User: The target is the outer membrane lipoprotein-sorting protein from Atopomonas.

Target sequence: MMRAVCFALALLASHAWGFDLAALEQQLAHHQRIHGQFSQSRFIPGLAAPLQSHGRFVMDRQQGLLWQLAQPWQLNLRLTAQGLAQQQDGQWLSLNAQHASSHTSRLFLALLRGDRAELDKLFDSQLSGSSAQWQLTLQPKSLLLKQIFTRIEVRGGALLEQIDLHDTSGEHTRLTFSAQHTDQPLSPQEALDLAP

Starting nanobody, numbered sequentially: QVQLVESGGGSVQPGGSLRLSCVVSGYTSNIVAIGWFRQVPGKGLEWVSGIVTSSGSTYYADSVKGRFTISQDNAKNTVYLQMNSLKPEDTAMYYCAAHEIKDPPALPKYYWGKGTQVTVSS

Computed backbone of the complex, before any changes:
Amino acid sequence: MMRAVCFALALLASHAWGFDLAALEQQLAHHQRIHGQFSQSRFIPGLAAPLQSHGRFVMDRQQGLLWQLAQPWQLNLRLTAQGLAQQQDGQWLSLNAQHASSHTSRLFLALLRGDRAELDKLFDSQLSGSSAQWQLTLQPKSLLLKQIFTRIEVRGGALLEQIDLHDTSGEHTRLTFSAQHTDQPLSPQEALDLAP
Amino acid sequence: QVQLVESGGGSVQPGGSLRLSCVVSGYTSNIVAIGWFRQVPGKGLEWVSGIVTSSGSTYYADSVKGRFTISQDNAKNTVYLQMNSLKPEDTAMYYCAAHEIKDPPALPKYYWGKGTQVTVSS
Repeated sequence: MMRAVCFALALLASHAWGFDLAALEQQLAHHQRIHGQFSQSRFIPGLAAPLQSHGRFVMDRQQGLLWQLAQPWQLNLRLTAQGLAQQQDGQWLSLNAQHASSHTSRLFLALLRGDRAELDKLFDSQLSGSSAQWQLTLQPKSLLLKQIFTRIEVRGGALLEQIDLHDTSGEHTRLTFSAQHTDQPLSPQEALDLAP
Repeated sequence: QVQLVESGGGSVQPGGSLRLSCVVSGYTSNIVAIGWFRQVPGKGLEWVSGIVTSSGSTYYADSVKGRFTISQDNAKNTVYLQMNSLKPEDTAMYYCAAHEIKDPPALPKYYWGKGTQVTVSS
């Protein structure tokens, strides 16, 4: 404490603030809407190479998520207050959802929106890094989520950039987000697609 | 549990044809697509073709468009890949996969068959 106290007083004057969950929530929740691209790599035990897929997404904090898979095949998915749906011949058809799908849908939206209260219901979290480069580790709390995931690792900077999902079967999914544009208006078609 | 069993692979000369079959059991309403992937030893898995199960809409990689045709017979729970005008580059292990939507969009589950070998050589 002697020499360390004098040196520590000088270091305390220069001590930086830690980046916490509240700061991350505020940073991610700042944007009403995000347009972007995604790449997915799925690592499956027994396959020599991961499965690759690519597409575009639109997240709107009020209306929900459009997820537009372009490769390997074209699938347009929507997650709104009405649940998960797939577009077929210009119509949105509801997919059957199980309890696990409902919770994981909430997780994905909560991560993209920065909804800490929703994440805290579902996961124990550990955050590290800074506002420019952070990592969040999520451990499931609920029995339903523990049947699906062993852990989830999230990282980013100003925006969420990568999600690593580790499931109970030993599969690992890596999502990488790119070309993200914040707070651009929905196109007329996007607004129709997200409407009830 | 969803299971997929491929058949119909074999050896054929360039320009020949093969028809692959994928029998699906344990089908659920959340299976949104079934497709074919292929792998050359030492290379990554390449998507070949897919069919959206509810609409019957079909999709193809550029490398096979016009030569391969995917179809389904729901009465038999079977998806077919008709492969015409086969080239040596089509030589690969062919896998059938079922795409289940359990979560929004980031978390599809895939079920895989064990594969069937296709060899195109003189």

All structures and outcomes here are computed predictions rather than laboratory measurements.

The first step is S54N, in the nanobody's CDR2, where Ser54 only grazes target Gln86 and Gln88. What happens?

Expert: The substitution is predicted to be neutral. Asn54 hydrogen-bonds to both glutamines, reaching Gln88 through backbone, but such bonds may only replace ones made with water. The starting design remains the reference, the best so far.

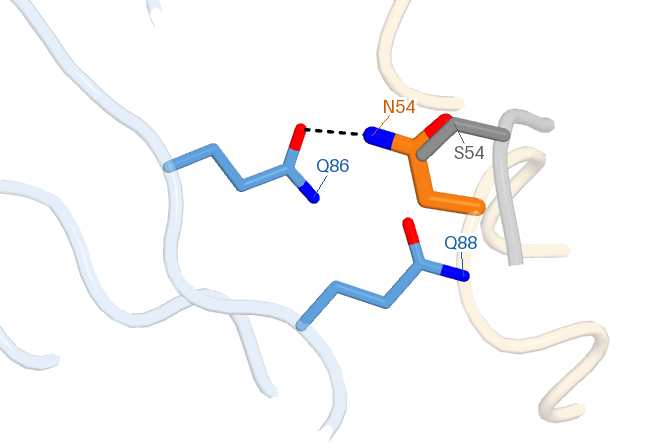
S54N beside target Gln86 and Gln88, with the old side chain gray, the new one orange and target residues blue. Only one of the repeated predictions is pictured each time, with dashes for its possible hydrogen bonds; the description keeps to bonds found in a majority of the models.

User: What about S54D, putting a charge by those glutamines?

Expert: Predicted binding is essentially unchanged. Asp54 rests against target Gln88, which offers no opposite charge. The reference stays.

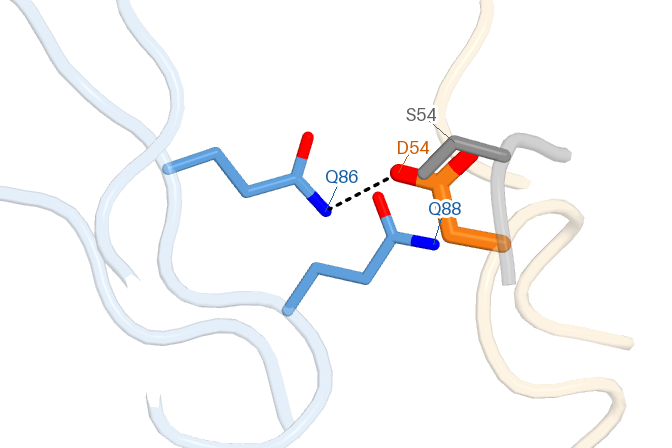
S54D with target Gln86 and Gln88.

User: And a nonpolar side chain there, S54V?

Expert: This too is predicted to be neutral, so Ser54 remains. Val54 also leans on target Gln88, and the position seems fairly indifferent to chemistry.

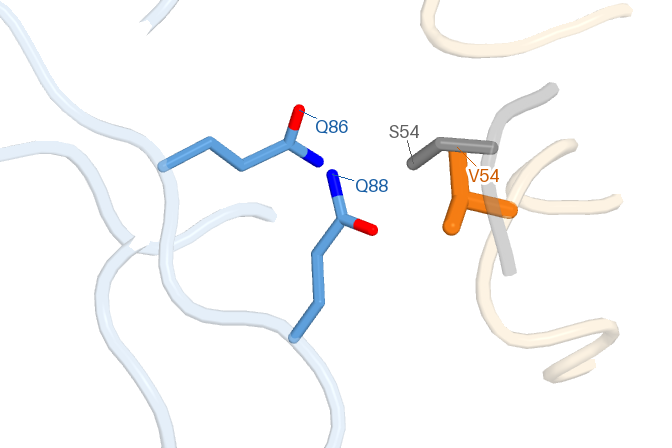
S54V with target Gln86 and Gln88.

User: In CDR1, Asn30 touches target Asn96 and hydrogen-bonds to its backbone. What does N30S do?

Expert: It is predicted to leave binding about the same and is not kept. Ser30 merely brushes target Leu95, suggesting that the lost bond contributes little.

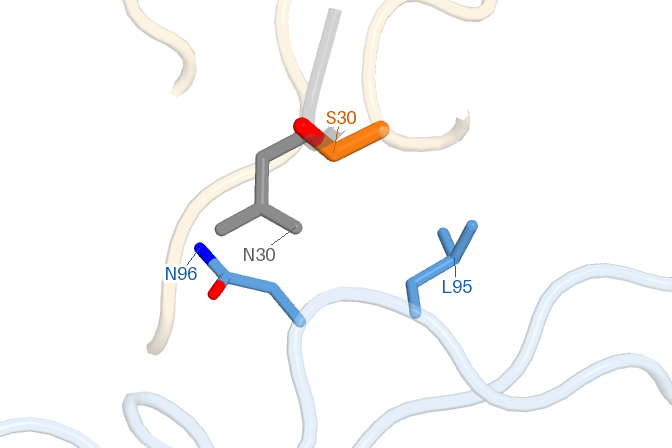
N30S near target Leu95 and Asn96.

User: Ala106, in CDR3, sits against target Trp67, Phe108 and Leu175. How does A106F fare?

Expert: The prediction is neutral, and the reference stands. The variant's placement is uncertain, so whether the ring fits among those hydrophobic residues remains open.

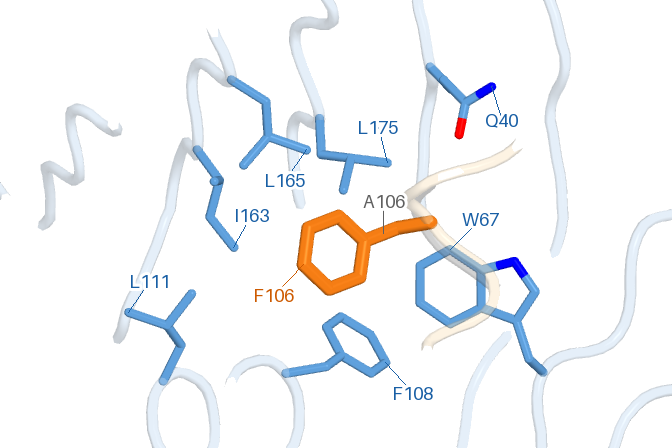
A106F among target residues including Trp67, Phe108 and Leu175.

User: Next come A33D, L107V and K109R together. Ala33 contacts target Trp73, Leu107 meets target Phe149 and Leu165, and Lys109 hardly reaches target Arg42.

Expert: The set is predicted to diminish binding and is dropped. No reliable pose emerges. A charge beside the tryptophan or a shorter side chain at 107 could cost packing, but the effects cannot be separated.

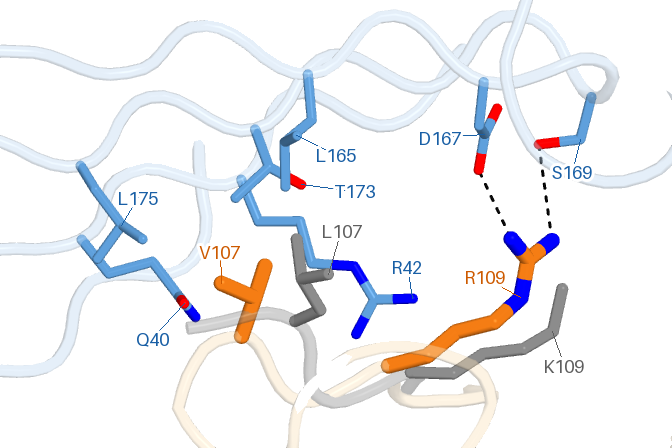
L107V and K109R near target residues including Arg42 and Leu165.

User: CDR3's Ile101 nestles against target Leu77, Leu84 and Leu95. What about I101W?

Expert: It is predicted to be deleterious, so Ile101 stays. Without a dependable pose the reason is a guess, but tryptophan may be too bulky for this leucine cluster.

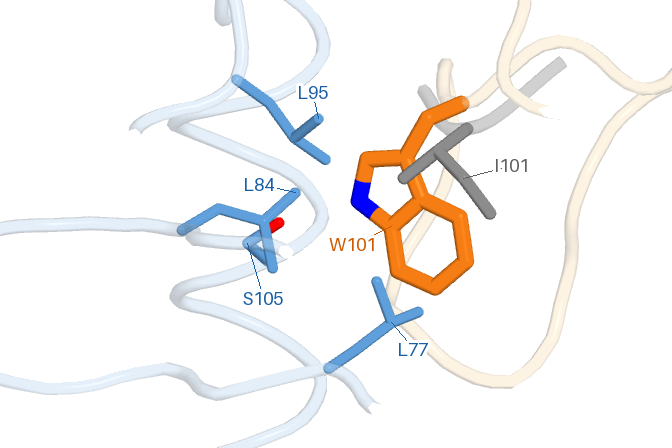
I101W with target Leu77, Leu84, Leu95 and Ser105.

User: Tyr110, also in CDR3, lies against target Arg42, Leu51 and Trp73. What does Y110W do?

Expert: This step is predicted to boost binding and becomes the reference. Trp110 keeps the same partners, and its broader ring probably covers the leucine, the tryptophan and the arginine's flat end more fully.

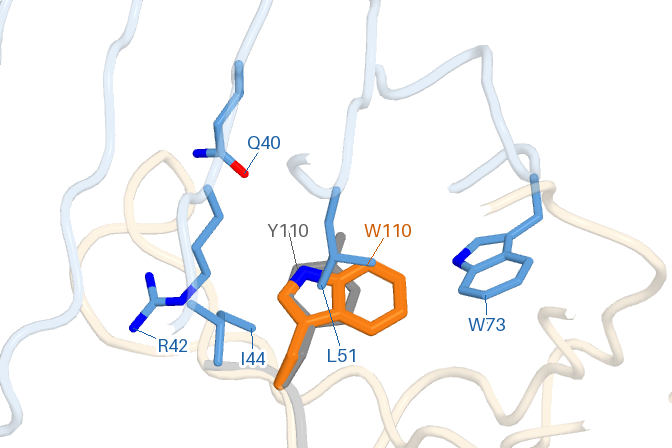
Y110W with target residues including Arg42, Leu51 and Trp73.

User: Now N30A, V52F and A106Q. In this reference, Asn30 hydrogen-bonds to target Leu95's backbone and Val52 touches target Trp73 and Leu75. Ala106 contacts target Trp67 and Phe108, with a backbone bond to Gln40.

Expert: Together they are predicted to diminish binding sharply, and none is kept. The pose is uncertain. Crowding at 52 or a polar group in the hydrophobic surroundings of 106 is plausible, though neither is isolated.

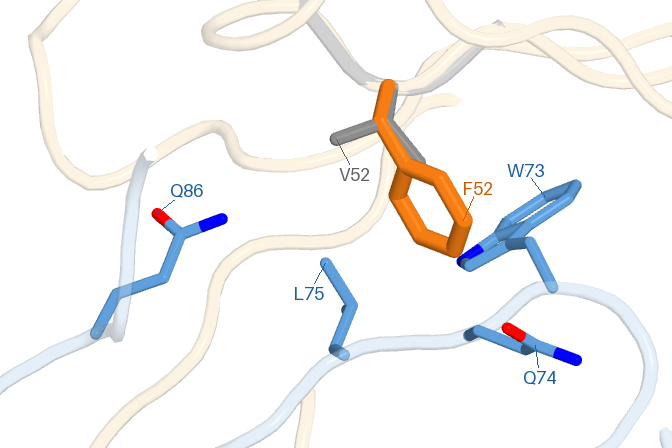
V52F, laid onto the earlier design's pose, with target Trp73, Gln74, Leu75 and Gln86.

User: What about A106L alone, at that same alanine by target Trp67 and Phe108?

Expert: A neutral result is predicted, leaving the reference as it is. Leu106 reaches target Leu107, Phe108, Leu165 and Leu175, but the binder's own Leu107 loses target Leu165. The loop seems to trade contacts for no net gain.

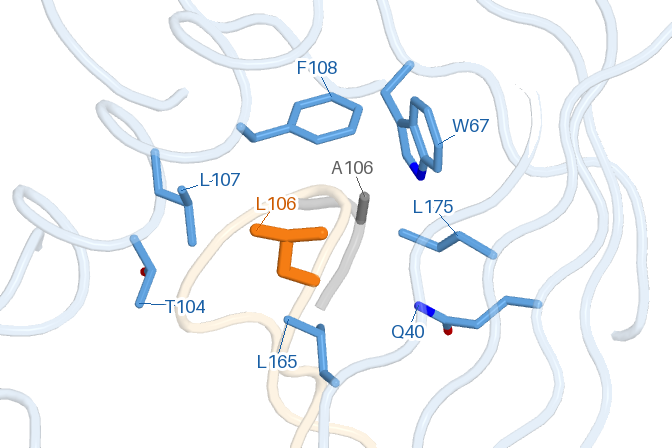
A106L among target residues including Leu107, Phe108, Leu165 and Leu175.

User: Then N30Y, G35F and Y59M. Asn30 has its bond to target Leu95, Gly35 skims target Trp73, and Tyr59 rests on target Trp73 and Gln74.

Expert: The combination is predicted to be strongly deleterious and is discarded. There is no trustworthy pose to explain it. A ring replacing glycine could crowd the target's Trp73, but any of the substitutions might be responsible.

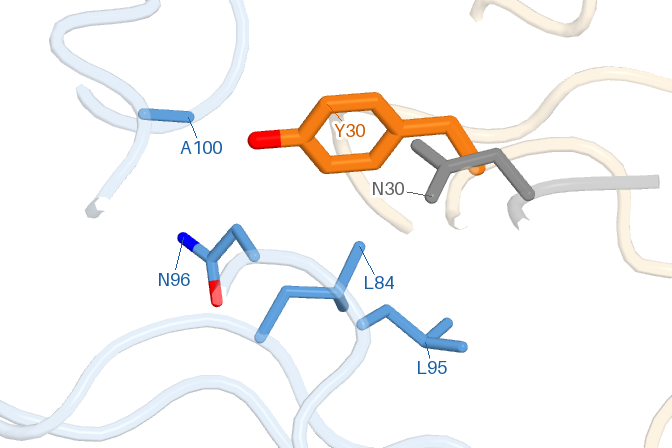
N30Y near target residues including Leu95 and Asn96.

User: CDR3's Pro108 touches target Gln40 and makes a backbone hydrogen bond to Arg42. How about P108D?

Expert: It is predicted to boost binding greatly and becomes the new reference. Asp108 hydrogen-bonds to target Gln40 and forms a salt bridge with Arg42. The likely gain comes from giving that positive charge a negative partner, which proline cannot do.

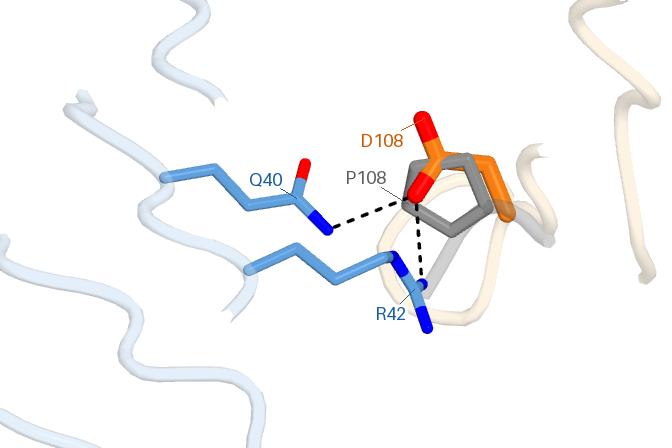
P108D with target Gln40 and Arg42.

User: What if Ala33, against target Trp73, takes the substitution A33R?

Expert: Predicted binding diminishes, so the alanine stays. Arg33 keeps Trp73 and hydrogen-bonds to target Gln74's backbone, but binder Val52 loses target Leu75, and other contacts slip. The long side chain probably displaces its neighbours.

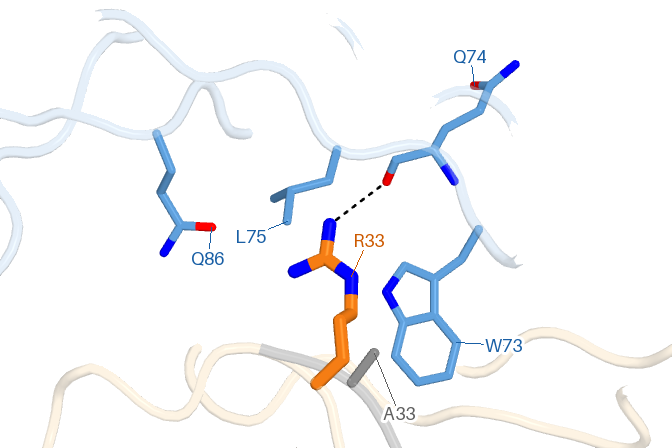
A33R with target Trp73, Gln74, Leu75 and Gln86.

User: Trp110 covers target Arg42, Leu51 and Trp73. What follows from W110V?

Expert: The change is predicted to be highly deleterious and is not adopted. Val110 retains Arg42 and Leu51 but misses Trp73, which binder Phe37 also loses. Taken with the tyrosine comparison, this suggests that the site rewards a large aromatic surface.

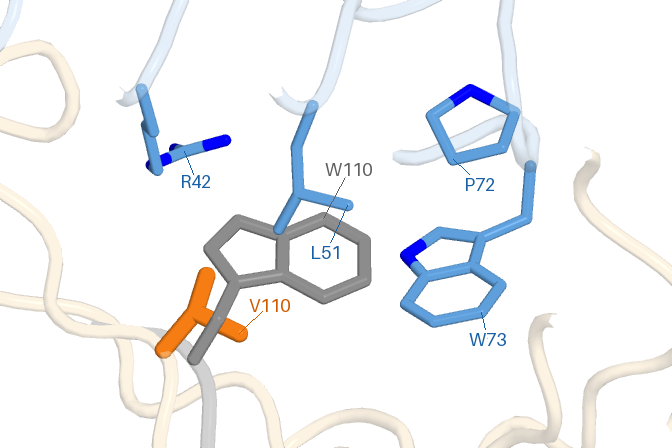
W110V with target Arg42, Leu51, Pro72 and Trp73.

User: Consider S29N, S54R and P105E. Ser29 grazes target Leu95, Ser54 touches target Gln88, and Pro105 sits against target Trp67, Leu77 and Leu84.

Expert: This step is predicted to diminish binding, and the reference holds. Asn29 finds no steady partner, Arg54 adds a backbone bond to target Gln88, and Glu105 only brushes target Thr104 and Ile148. Losing the proline's hydrophobic packing is a plausible cause, though not tested alone here.

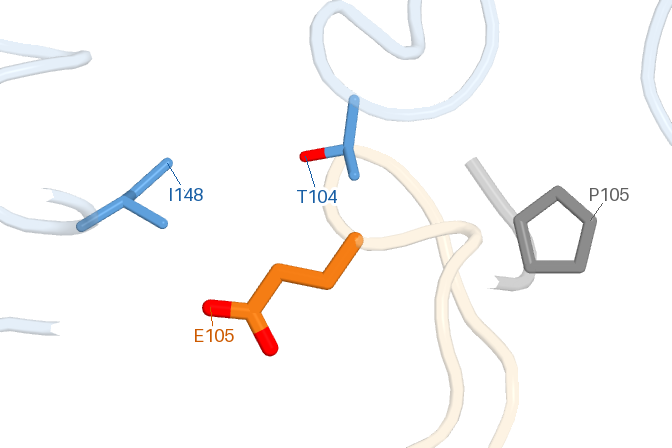
P105E, with the old binder laid onto the new pose, near target Thr104 and Ile148.

User: Binder Pro104 contacts target Thr104 and Phe108. What does P104Y do?

Expert: It is predicted to be neutral and is not carried forward. Tyr104 keeps both partners, while binder Asp103 gains some contacts and loses others. The extra bulk apparently adds little.

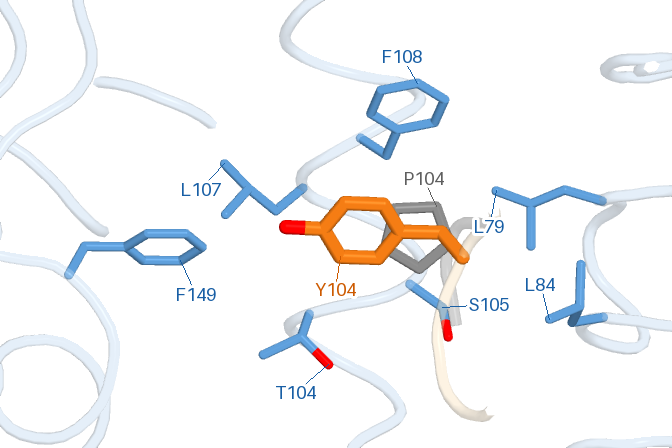
P104Y among target residues including Thr104 and Phe108.

User: Now Y59S, P104S and L107I. Tyr59 rests on target Trp73 and Gln74, Pro104 on target Thr104 and Phe108, and Leu107 on target Thr104, Phe149 and Leu165.

Expert: The trio is predicted to be beneficial and becomes the reference. Ser59 just grazes target Pro72, Ser104 keeps Phe108, and Ile107 keeps Phe149. Elsewhere, binder Ser54 gains hydrogen bonds to target Gln86 and Gln88. Each substituted position touches less, so its contacts do not explain the gain, and no single substitution can take the credit.

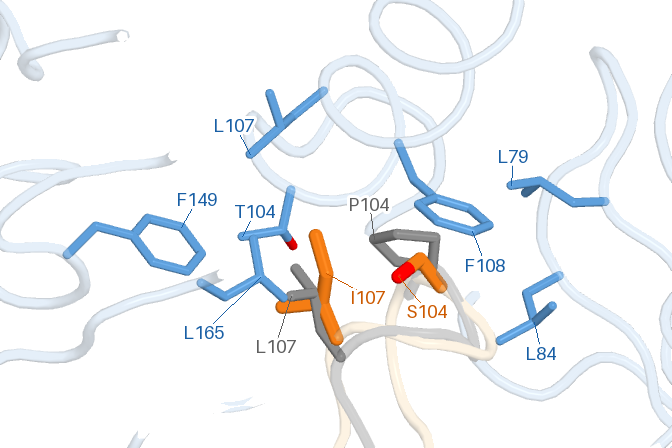
L107I and P104S among target residues including Thr104, Phe108, Phe149 and Leu165.

User: Pro105 now lies against target Trp67 and Phe108. What about P105L?

Expert: It is predicted to diminish binding severely, so the proline stays. Leu105 keeps those partners and adds target Leu77 and Leu84, yet binder Asp103 loses its bond to target Ser102, and binder Trp112 loses target Ile44. Proline's rigid ring may hold CDR3 in a shape that matters more than extra contacts.

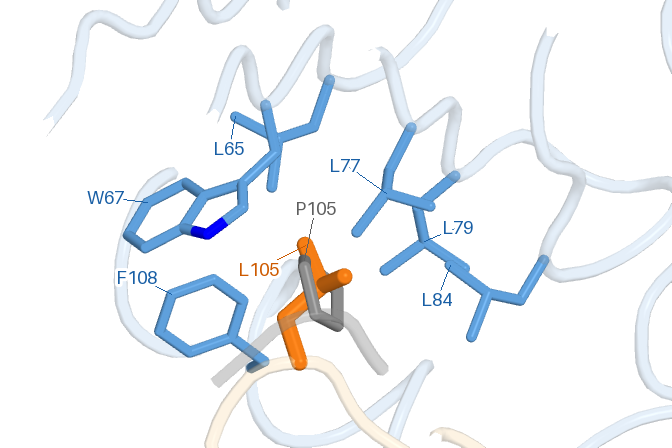
P105L among target residues including Trp67, Leu77, Leu84 and Phe108.

User: Which design comes out best, and what does this target want?

Expert: The best carries Y59S, P104S, L107I, P108D and Y110W. It is predicted to bind far better than the start, with a confidently modelled interface.

Final sequence: QVQLVESGGGSVQPGGSLRLSCVVSGYTSNIVAIGWFRQVPGKGLEWVSGIVTSSGSTSYADSVKGRFTISQDNAKNTVYLQMNSLKPEDTAMYYCAAHEIKDSPAIDKWYWGKGTQVTVSS

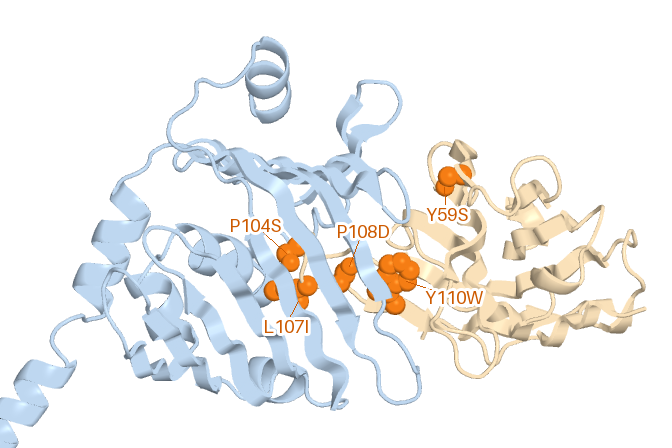
The final complex, with the target pale blue, the binder pale orange and side chains that differ from the start as orange spheres.

The predictions favor an interface led by CDR3, with an acidic residue at binder position 108 facing target Arg42 and a large aromatic at 110 spanning target Arg42, Leu51 and Trp73. They also favor proline at 105 against target Trp67 and Phe108, isoleucine over tryptophan at 101 beside target Leu77 and Leu95, and alanine over arginine at 33 against target Trp73.

In the model, binder Ile107 adds hydrophobic contact with target Phe149, and framework Phe37, Trp47 and Trp112 extend the packing. Binder His99 hydrogen-bonds to target Trp73, and Asp103 to target Ser102 and Thr104. These supporting roles are not tested individually.

Binder positions 30, 54, 104 and 106 tolerate the single substitutions tried, without predicted gain. The predictions argue against shrinking 110, replacing Pro105 or adding bulk at 33 and 101, even when the larger side chain makes new contacts.